User: The target is the Transposase MuDR N-terminal domain-containing protein, and the starting binder is an antibody Fv. Residues are numbered straight along each chain as shown.
Target sequence: MSSKLIFDFYYGEGNVRCGQNGVDLSEFKCMARGIARAAERSFEAVCNWLIRGFRIDPQTHGLTINAMVSREPIGYFWELMPIDCTDIWRRYVEMACERCWPLAILVHVYEKGNT
Starting heavy and light chains: VH: QVQLQHSGGGLEQPGGSLRISCAASGFTFSSYLASWVRQAPGKGLQWVSTISTTDGTSHYADSVRGRFTVSRDTSKNMVYLQMNSLRVEDTALYYCVKIYNQELFWGQGTLVTVSS VL: DIQMTQSPATLSVSPGETVTLSCRASQSVRNMVAWYRHKAGQAPMILVSGATDLHSGAPARFSGSGYGTEFTLTITSLQSEDFAVYYCLQFLNGIWTFGQGTKVEVK

Backbone model:
């Protein structure tokens, strides 16, 4: 069994659209990246991994992530759920695997204030 | 090793009923999706139904909706397909497929024959 | 509904050649793709699952690649039993859809 999960990370300029099936991220750039043992990682580890991958200077920029989720086990409508802690990250990964969901994450990079 | 065992196939008349089942051993996930997929003689694979073992939510192909019922027994790690109002077109080799993320675990199939 | 489109519809080749079959999804299905071979009068043989993972019992000459919307199956050194119809399928959300098939036939 594989322990590596491939996620679609959406980023860059774009608008979140809402259609018949809920959230649509098609305006964003997309990068597919594998995370080994994703369900075992802390939220901080995932964020640090993204900071390196997006070449973010953590002194000047931060990030937030939102995962594409559905209220129904076999998904019909998609919505964005903020992921801001390890418990939420791990529950998301487990739930997405059990339900064979898209592993789609919107990454928002923002400029911090002056230092 | 994951092992999927099918049972309950056989011969039935049109309008009759059969129940087929699928058991797993070596399967480490407690929650997953299970699908029934069939192959009619001379044809490729056709999706029949899917159930979430988490909460029992299920979906059916149009050709079987209203006649077939997929269910599970979580205490025995079993998945069932109840086939009612059988038609000759339901004749096929029926596979249980357990699904977790990108991984598919196939059984050997069980033959269901519907003929006058 | 996610549609799977295979190309080409038919491929005429000689034994021993290397062939590549294509499959396109109408929207991203990540790596939730499998390939199978179907010969008339025989049960289907699952070749690849998870887009790239060779299925247990499938010949080593088969390999899969792709992610998202574009997928390929490669057959190296094509054998006589490989003249058959090949299908891709996706199973994202547990709802399966199938490509129309690619027939691989002897030249």
């Amino acid at each position: 069994m594989s322990s590596k999960l491939i996620f679609d990370f959406y980023y860059g300029e774009g608008n979140v659209r809402c259609g018949q099936n809920g959230v649509d991220l098609s305006e964003f750039k997309c990068m597919a990246r594998g995370i080994a043992r994703a369900a075992e990682r802390s939220f901080e580890a995932v964020c640090n991994w993204l900071i390196r991958g997006f070449r973010i200077d953590p002194q000047t920029h931060g990030l937030t992530i939102n995962a594409m989720v559905s209220r129904e086990p076999i998904g019909y409508f998609w919505e964005l759920m903020p992921i801001d802690c390890t418990d939420i990250w791990r529950r998301y990964v487990e739930m997405a695997c059990e339900r064979c969901w898209p592993l789609a994450i919107l990454v928002h990079v923002y400029e911090k204030g002056n230092t | 090793q994951v092992q999927l065992q099918h049972s309950g196939g056989g011969l039935e008349q049109p309008g009759g009923s059969l129940r087929i089942s699928c058991a797993a051993s070596g399967f480490t996930f407690s929650s997953y999706l299970a699908s029934w997929v069939r192959q009619a003689p001379g044809k490729g694979l056709q999706w029949v139904s899917t159930i979430s073992t988490t909460d029992g939510t299920s979906h059916y192909a149009d050709s079987v909706r209203g006649r077939f019922t997929v269910s599970r027994d979580t205490s025995k790690n079993m998945v069932y397909l109840q086939m009612n109002s059988l038609r000759v077109e339901d004749t096929a080799l029926y596979y249980c497929v357990k699904i977790y993320n990108q991984e598919l675990f196939w059984g050997q199939g069980t033959l269901v024959t519907v003929s006058s | 509904d996610i549609q799977m489109t295979q190309s080409p519809a038919t491929l005429s080749v000689s034994p021993g050649e290397t062939v590549t079959l294509s499959c396109r999804a109408s929207q991203s299905v990540r790596n939730m793709v499998a390939w199978y071979r179907h010969k008339a009068g025989q049960a289907p043989m699952i070749l690849v699952s998870g887009a790239t993972d060779l299925h247990s019992g499938a010949p080593a000459r088969f390999s899969g690649s792709g992610y998202g919307t574009e997928f390929t199956l490669t057959i190296t050194s094509l054998q006589s039993e490989d003249f058959a119809v090949y299908y891709c399928l996706q199973f994202l959300n547990g709802i399966w859809t199938f490509g129309q098939g690619t027939k691989v036939e002897v030249k």
All structures here are models, and every effect on binding is predicted from those modelled interfaces, not measured. Trial 1 makes the mutation L92R in light-chain CDR-L3. What happens to the starting design?

Advisor: The modelled interaction gets much weaker, so the starting design remains the incumbent. Light-chain L92 packs against P102 of the target, a contact between two nonpolar residues. With arginine there, the model no longer places the complex with confidence, so no new contact can be read. A likely reason is that a long, charged side chain suits this nonpolar spot poorly.

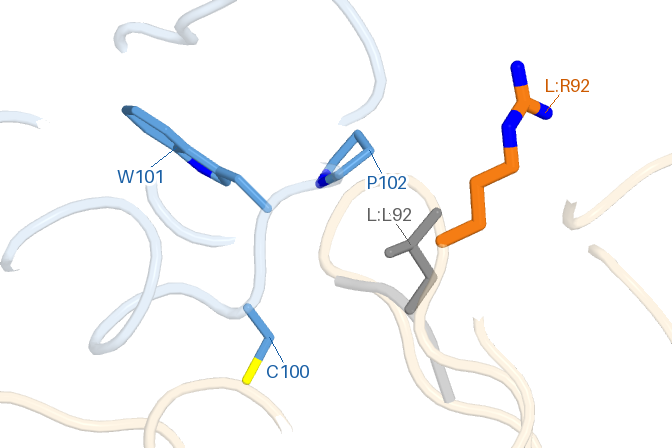
Trial 1, light-chain L92R: old side chain in gray, new one in orange, and target residues C100, W101 and P102 in blue. Only one of the repeated predictions is pictured each time, with dashes for its possible hydrogen bonds; the discussion ignores those that don't recur across predictions.

User: Trial 2 moves to CDR-H3 of the heavy chain, with Y100F. That only removes a hydroxyl. Does it matter?

Advisor: It does, according to the prediction: the interaction weakens, and the incumbent stays. Heavy-chain Y100 packs on C97 and E98 of the target. Phenylalanine keeps the ring, yet the complex is no longer modelled reliably. The lost hydroxyl is the only chemical difference, but no hydrogen bond from it was seen before, so the contacts don't explain the loss.

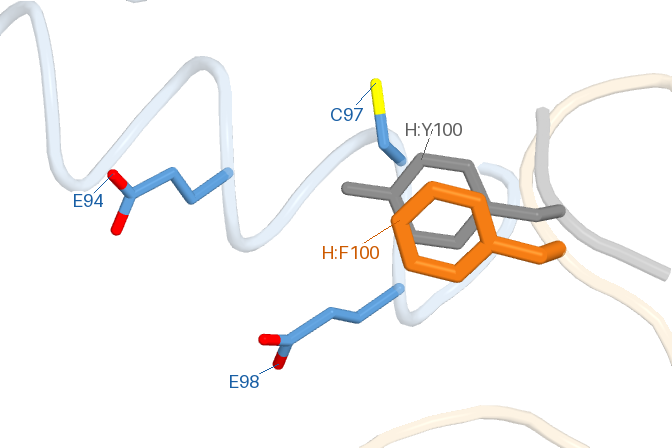
Trial 2, heavy-chain Y100F, near target residues E94, C97 and E98.

User: Trial 3 is R30K in light-chain CDR-L1, one positive charge for another. What does the arginine do there, and can lysine replace it?

Advisor: Not in this model, where binding is expected to be weaker; the incumbent is unchanged. The side chain of light-chain R30 hydrogen-bonds to the target's backbone at I6 and W101, and it also packs on P102 and L103. The lysine version gives no dependable placement. Lysine keeps the charge but has fewer hydrogen-bonding groups, which may be why it cannot stand in.

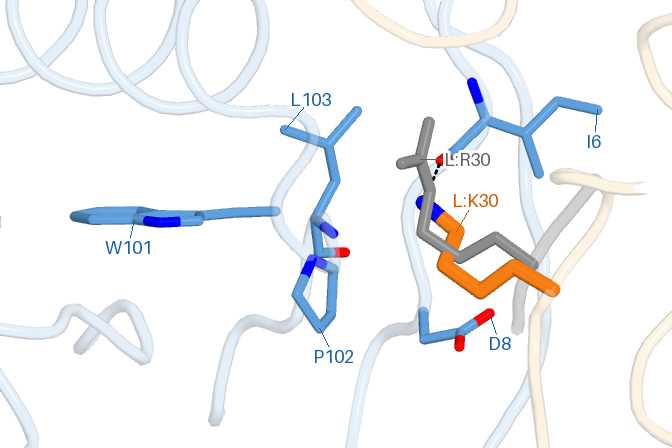
Trial 3, light-chain R30K, with target residues I6, D8, W101, P102 and L103.

User: Trial 4 returns to CDR-L3 with N93G, which strips the light-chain residue of its side chain. How does that turn out?

Advisor: The modelled interaction gets stronger, and this design becomes the incumbent. Light-chain N93 meets the target through its backbone, hydrogen-bonded to the backbone of C100. G93 keeps that bond and adds a second, to G75. Nearby, light-chain I2 now packs on Y76 and I95 on G75. There are costs: heavy-chain H59 loses its contacts with Y76, and light-chain R30 its bond to the W101 backbone. Glycine's small size probably lets the two backbones meet more fully.

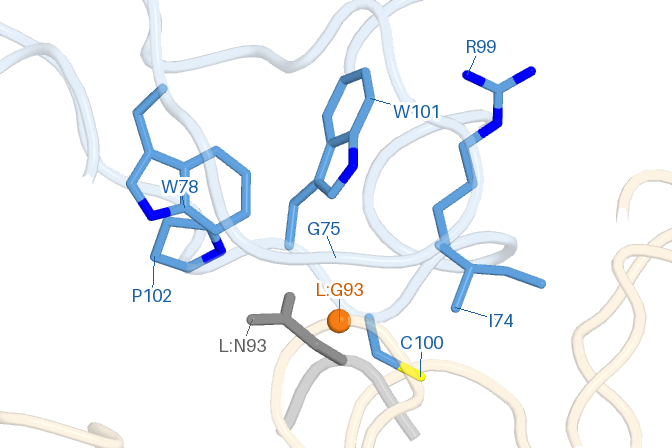
Trial 4, light-chain N93G, with target residues I74, G75, W78, R99, C100, W101 and P102.

User: With G93 in place, trial 5 tests S52D in heavy-chain CDR-H2. The target has R99 nearby. Does the acid find it?

Advisor: It does, but the predicted binding is much weaker and the incumbent holds. Heavy-chain S52 makes only slight contact with P73 and I74. D52 packs on both and forms a salt bridge with R99. Meanwhile, heavy-chain L33 loses its backbone hydrogen bond with E98 and its packing on C100. The new negative charge may also sit badly near the target's own acid, E98.

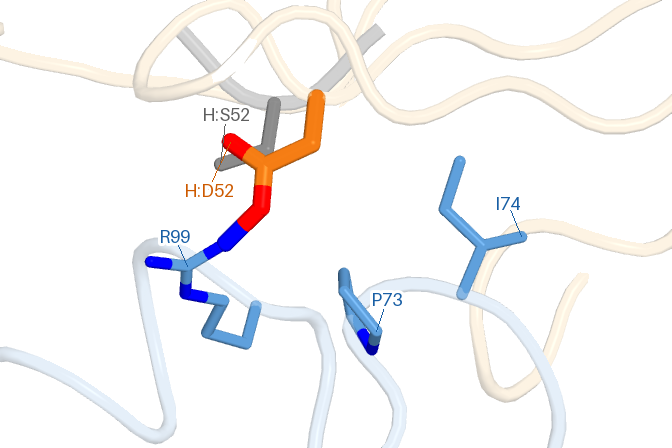
Trial 5, heavy-chain S52D, with target residues P73, I74 and R99.

User: Trial 6 goes back to heavy-chain position 100 with Y100G. What does removing the whole side chain do?

Advisor: It makes the modelled interaction much weaker, so the incumbent stands. Y100 packs on C97 and E98; glycine has no side chain to do so, and the complex loses its confident placement. The plainest inference is that this loop needs a side chain here to fill the space beside those residues.

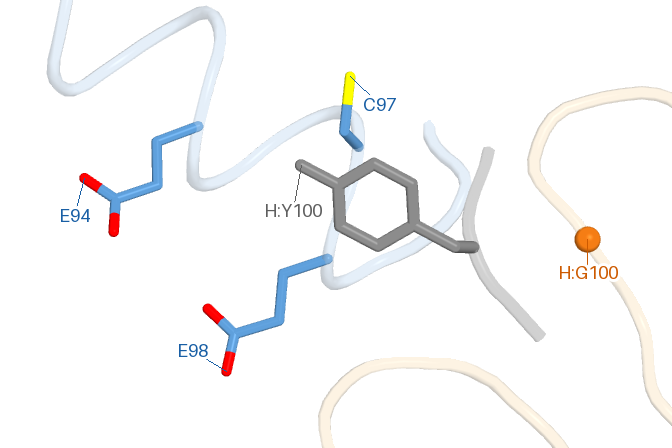
Trial 6, heavy-chain Y100G, near target residues E94, C97 and E98.

User: Trial 7 tries Y100K at the same position, swapping the ring for a flexible positive chain. And this one?

Advisor: The predicted strength is about the same, and the incumbent is kept. K100 has only a light touch on E98, and heavy-chain L33 loses its backbone hydrogen bond with that residue. In exchange, light-chain F91 comes to pack on C100. Lysine's positive charge near the acidic E98 may offset some of the lost tyrosine packing, though no salt bridge is seen.

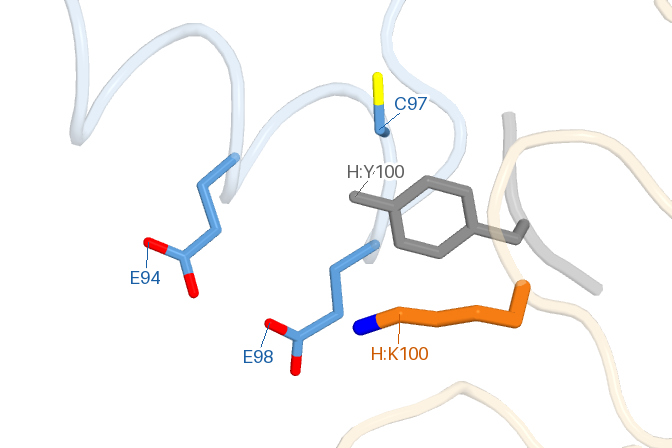
Trial 7, heavy-chain Y100K, near target residues E94, C97 and E98.

User: Trial 8 is M32F in light-chain CDR-L1, one nonpolar side chain for another. Does the ring change anything?

Advisor: Yes: the model expects tighter binding, and M32F joins N93G in the new incumbent. M32 packs on C100 alone, while F32 reaches both C100 and W101. Light-chain R30 regains its hydrogen bond to the W101 backbone, and light-chain F91 packs on C100. A flat aromatic ring probably suits the surface around W101 better than methionine's thin chain.

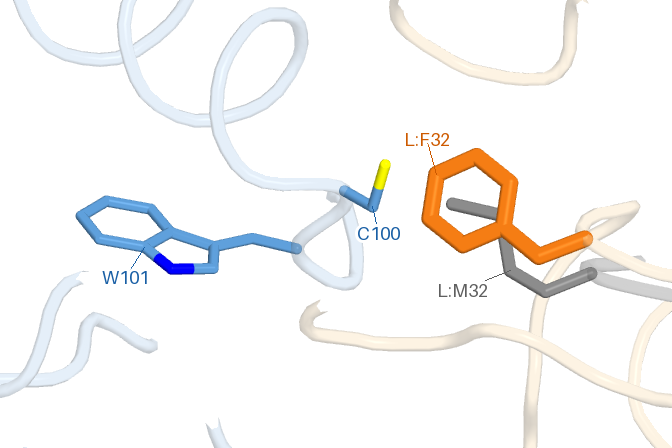
Trial 8, light-chain M32F, with target residues C100 and W101.

User: Trial 9 puts a large side chain into CDR-H3 with heavy-chain N101Y. What does it reach?

Advisor: A good deal, yet the modelled interaction gets weaker and the incumbent remains. N101 packs on C97 and shares a backbone hydrogen bond with it. Y101 keeps both, packs on L5 and L103 as well, and bonds to the I6 backbone; light-chain R30 also gains a salt bridge with D8. But the light chain loses D1's bond to Y76, R30's bond to the W101 backbone and F91's packing on C100. Perhaps the added bulk disturbs how the light chain sits.

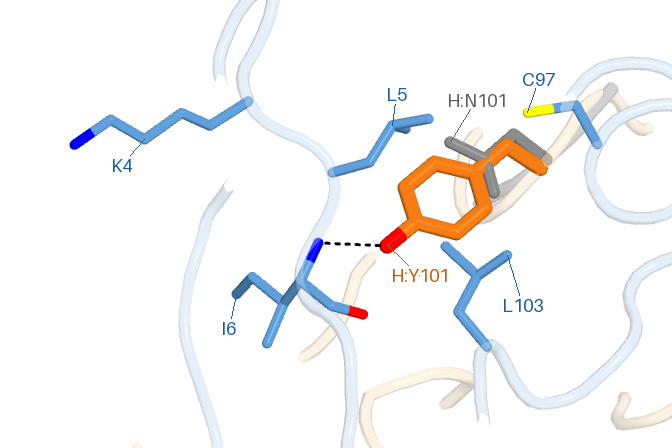
Trial 9, heavy-chain N101Y, with target residues K4, L5, I6, C97 and L103.

User: Trial 10 revisits light-chain position 30 with R30Y, giving up the charge altogether. What follows?

Advisor: Predicted binding improves, and R30Y is carried forward with N93G and M32F. R30 was bonded to the W101 backbone and packed on P102 and L103; Y30 keeps only the packing on P102. Around it, F32 also packs on P102 and L92 on Y76. Lost are two light-chain hydrogen bonds to Y76, from D1 and I2, and Y67's packing on I6. An aromatic ring against proline is a favorable pairing, which may outweigh the lost bonds.

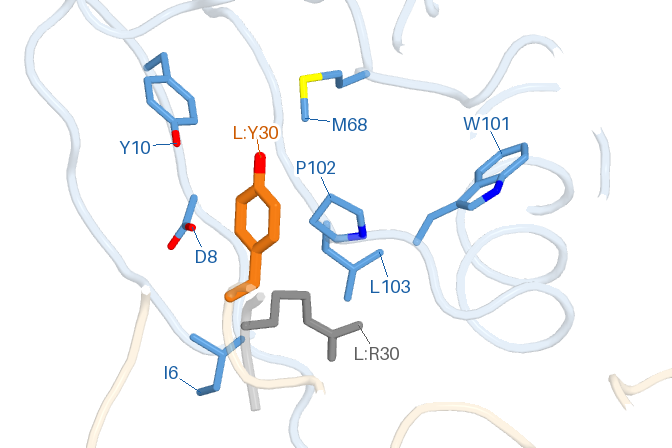
Trial 10, light-chain R30Y, with target residues I6, D8, Y10, M68, W101, P102 and L103.

User: Trial 11 adds a hydroxyl in heavy-chain CDR-H1, with F29Y. Does the target notice?

Advisor: Hardly: the modelled strength is essentially unchanged, and the incumbent stays. Neither F29 nor Y29 holds a steady contact with the target, which fits the flat result.

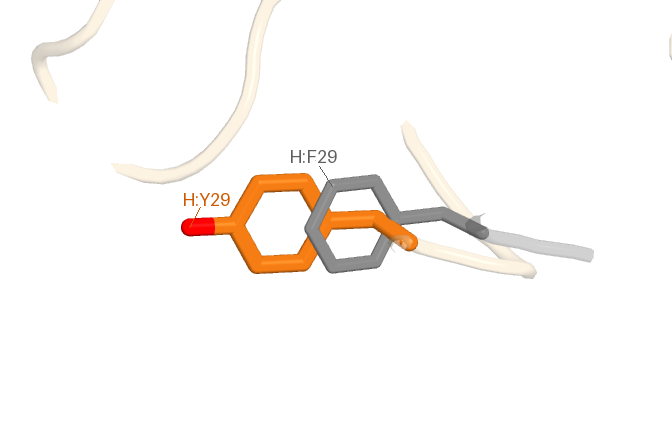
Trial 11, heavy-chain F29Y, with no target residue close enough to be drawn.

User: Trial 12 is Y30I, again at light-chain position 30. It swaps the aromatic ring for a branched nonpolar chain. Is that enough?

Advisor: No, the predicted interaction becomes much weaker, and Y30 is retained. Both side chains pack on P102, so the listed contacts don't account for the size of the drop. The loss of the aromatic ring is a reasonable suspect.

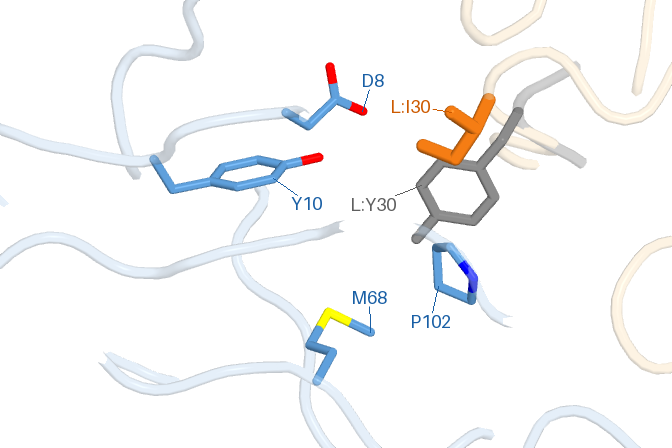
Trial 12, light-chain Y30I, with target residues D8, Y10, M68 and P102.

User: Trial 13 enlarges light-chain position 92 with L92F. The leucine now packs on Y76 and W78. What does phenylalanine do?

Advisor: It leaves the modelled binding far weaker, and the incumbent is unchanged. F92 keeps Y76 and W78 and adds P102. Its light-chain neighbors pay: F91 loses C100, G93 loses its backbone hydrogen bond with C100, and I95 loses G75. The larger ring probably crowds a closely fitted loop.

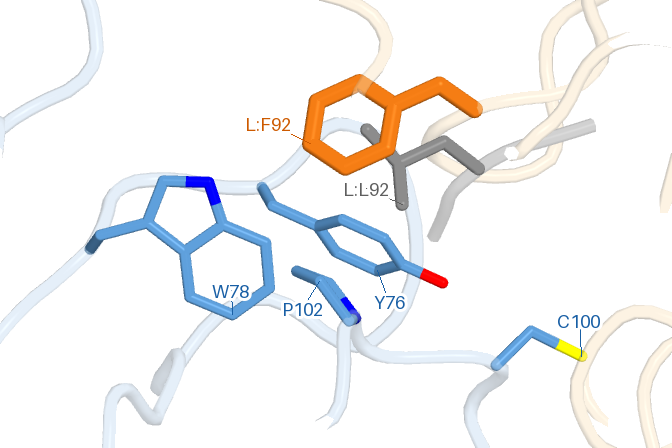
Trial 13, light-chain L92F, with target residues Y76, W78, C100 and P102.

User: Trial 14 trims one carbon in CDR-H3 with heavy-chain I99V. Is it felt?

Advisor: Barely, if at all: predicted strength is about level, and the incumbent stays. I99 and V99 both pack on C100, as two similar nonpolar side chains might. Heavy-chain L33 does lose its backbone bond with E98 and its packing on C100, with no clear penalty.

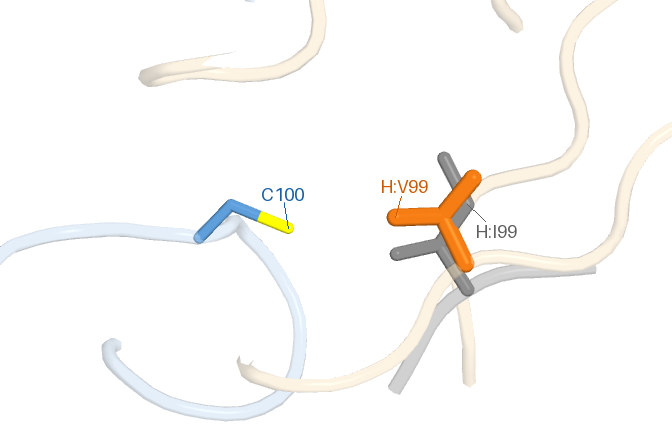
Trial 14, heavy-chain I99V, beside target residue C100.

User: Trial 15 gives light-chain position 93 a side chain again, this time a nonpolar one, with G93L. What is the effect?

Advisor: The interaction is modelled as much weaker, so G93 is kept. L93 packs on G75, Y76, W78 and W101, but its backbone keeps only the bond with C100, not the one with G75. The whole binder shifts: heavy-chain L33 gains I74, while T50 loses it, and in the light chain Q27 loses its bond to N21 and F32 its packing on P102. Leucine is probably too bulky for this close approach.

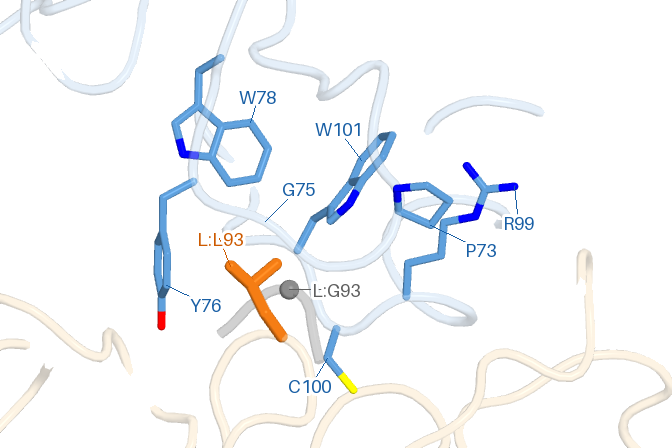
Trial 15, light-chain G93L, with target residues P73, G75, Y76, W78, R99, C100 and W101.

User: Trial 16 returns to heavy-chain position 52 with S52A. Does losing the hydroxyl count?

Advisor: Not noticeably; the prediction is about even, and the incumbent stays. S52 packs on I74, whereas A52 only grazes I74 and E98. Light-chain Y30 gains packing on M68. The change is small and uncharged, in keeping with the small effect.

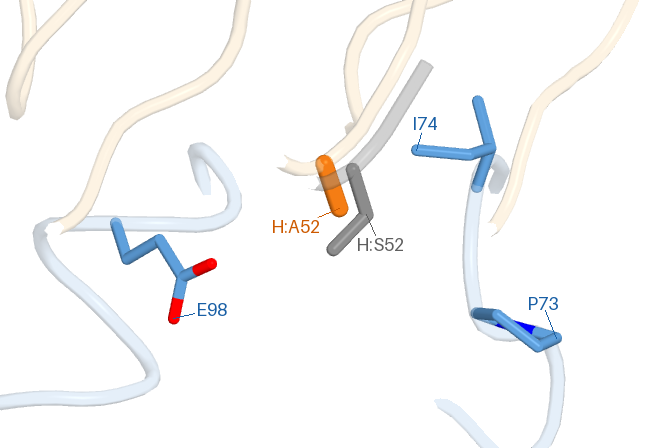
Trial 16, heavy-chain S52A, with target residues P73, I74 and E98.

User: Which design is best overall, and what does this target want from a binder?

Advisor: The best is the starting design plus N93G + M32F + R30Y, all in the light chain. Its predicted binding is far stronger than the starting design's.
Final heavy and light chains: VH: QVQLQHSGGGLEQPGGSLRISCAASGFTFSSYLASWVRQAPGKGLQWVSTISTTDGTSHYADSVRGRFTVSRDTSKNMVYLQMNSLRVEDTALYYCVKIYNQELFWGQGTLVTVSS VL: DIQMTQSPATLSVSPGETVTLSCRASQSVYNFVAWYRHKAGQAPMILVSGATDLHSGAPARFSGSGYGTEFTLTITSLQSEDFAVYYCLQFLGGIWTFGQGTKVEVK

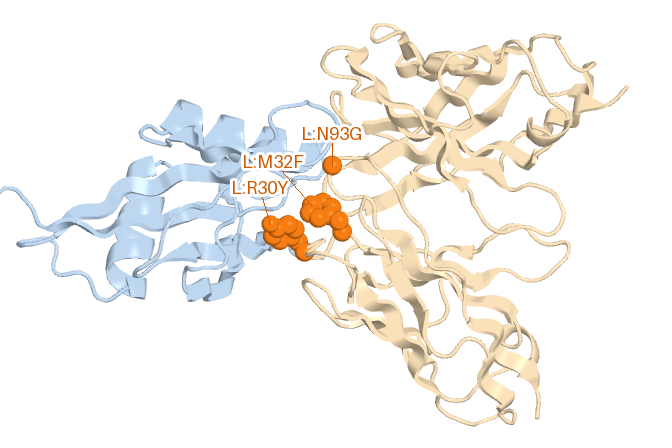
The whole final complex, with the target in pale blue, the binder in pale orange, and the side chains that differ from the start as orange spheres.

The predictions favor a light chain that lays nonpolar and aromatic side chains over the target's C100, W101 and P102. Position 32 does better with phenylalanine than methionine. Position 30 favors tyrosine; arginine is weaker, and lysine and isoleucine each fall short of the residue they replaced. Position 92 wants leucine, neither charged nor larger. Position 93 wants glycine, whose backbone bonds with G75 and C100; asparagine is weaker and leucine much weaker.

In the heavy chain, position 100 needs a side chain beside C97 and E98. Tyrosine and lysine come out about level, while phenylalanine and glycine lose ground, and why phenylalanine does so is unclear. Position 99 accepts isoleucine or valine against C100. Position 101 is better as asparagine than as tyrosine. Position 52 tolerates serine or alanine, but not aspartate, even with its salt bridge to R99.

The broader caution is that new contacts alone are a poor guide. Several bulky or charged mutations gain them while neighboring contacts are lost, and the predicted binding still weakens.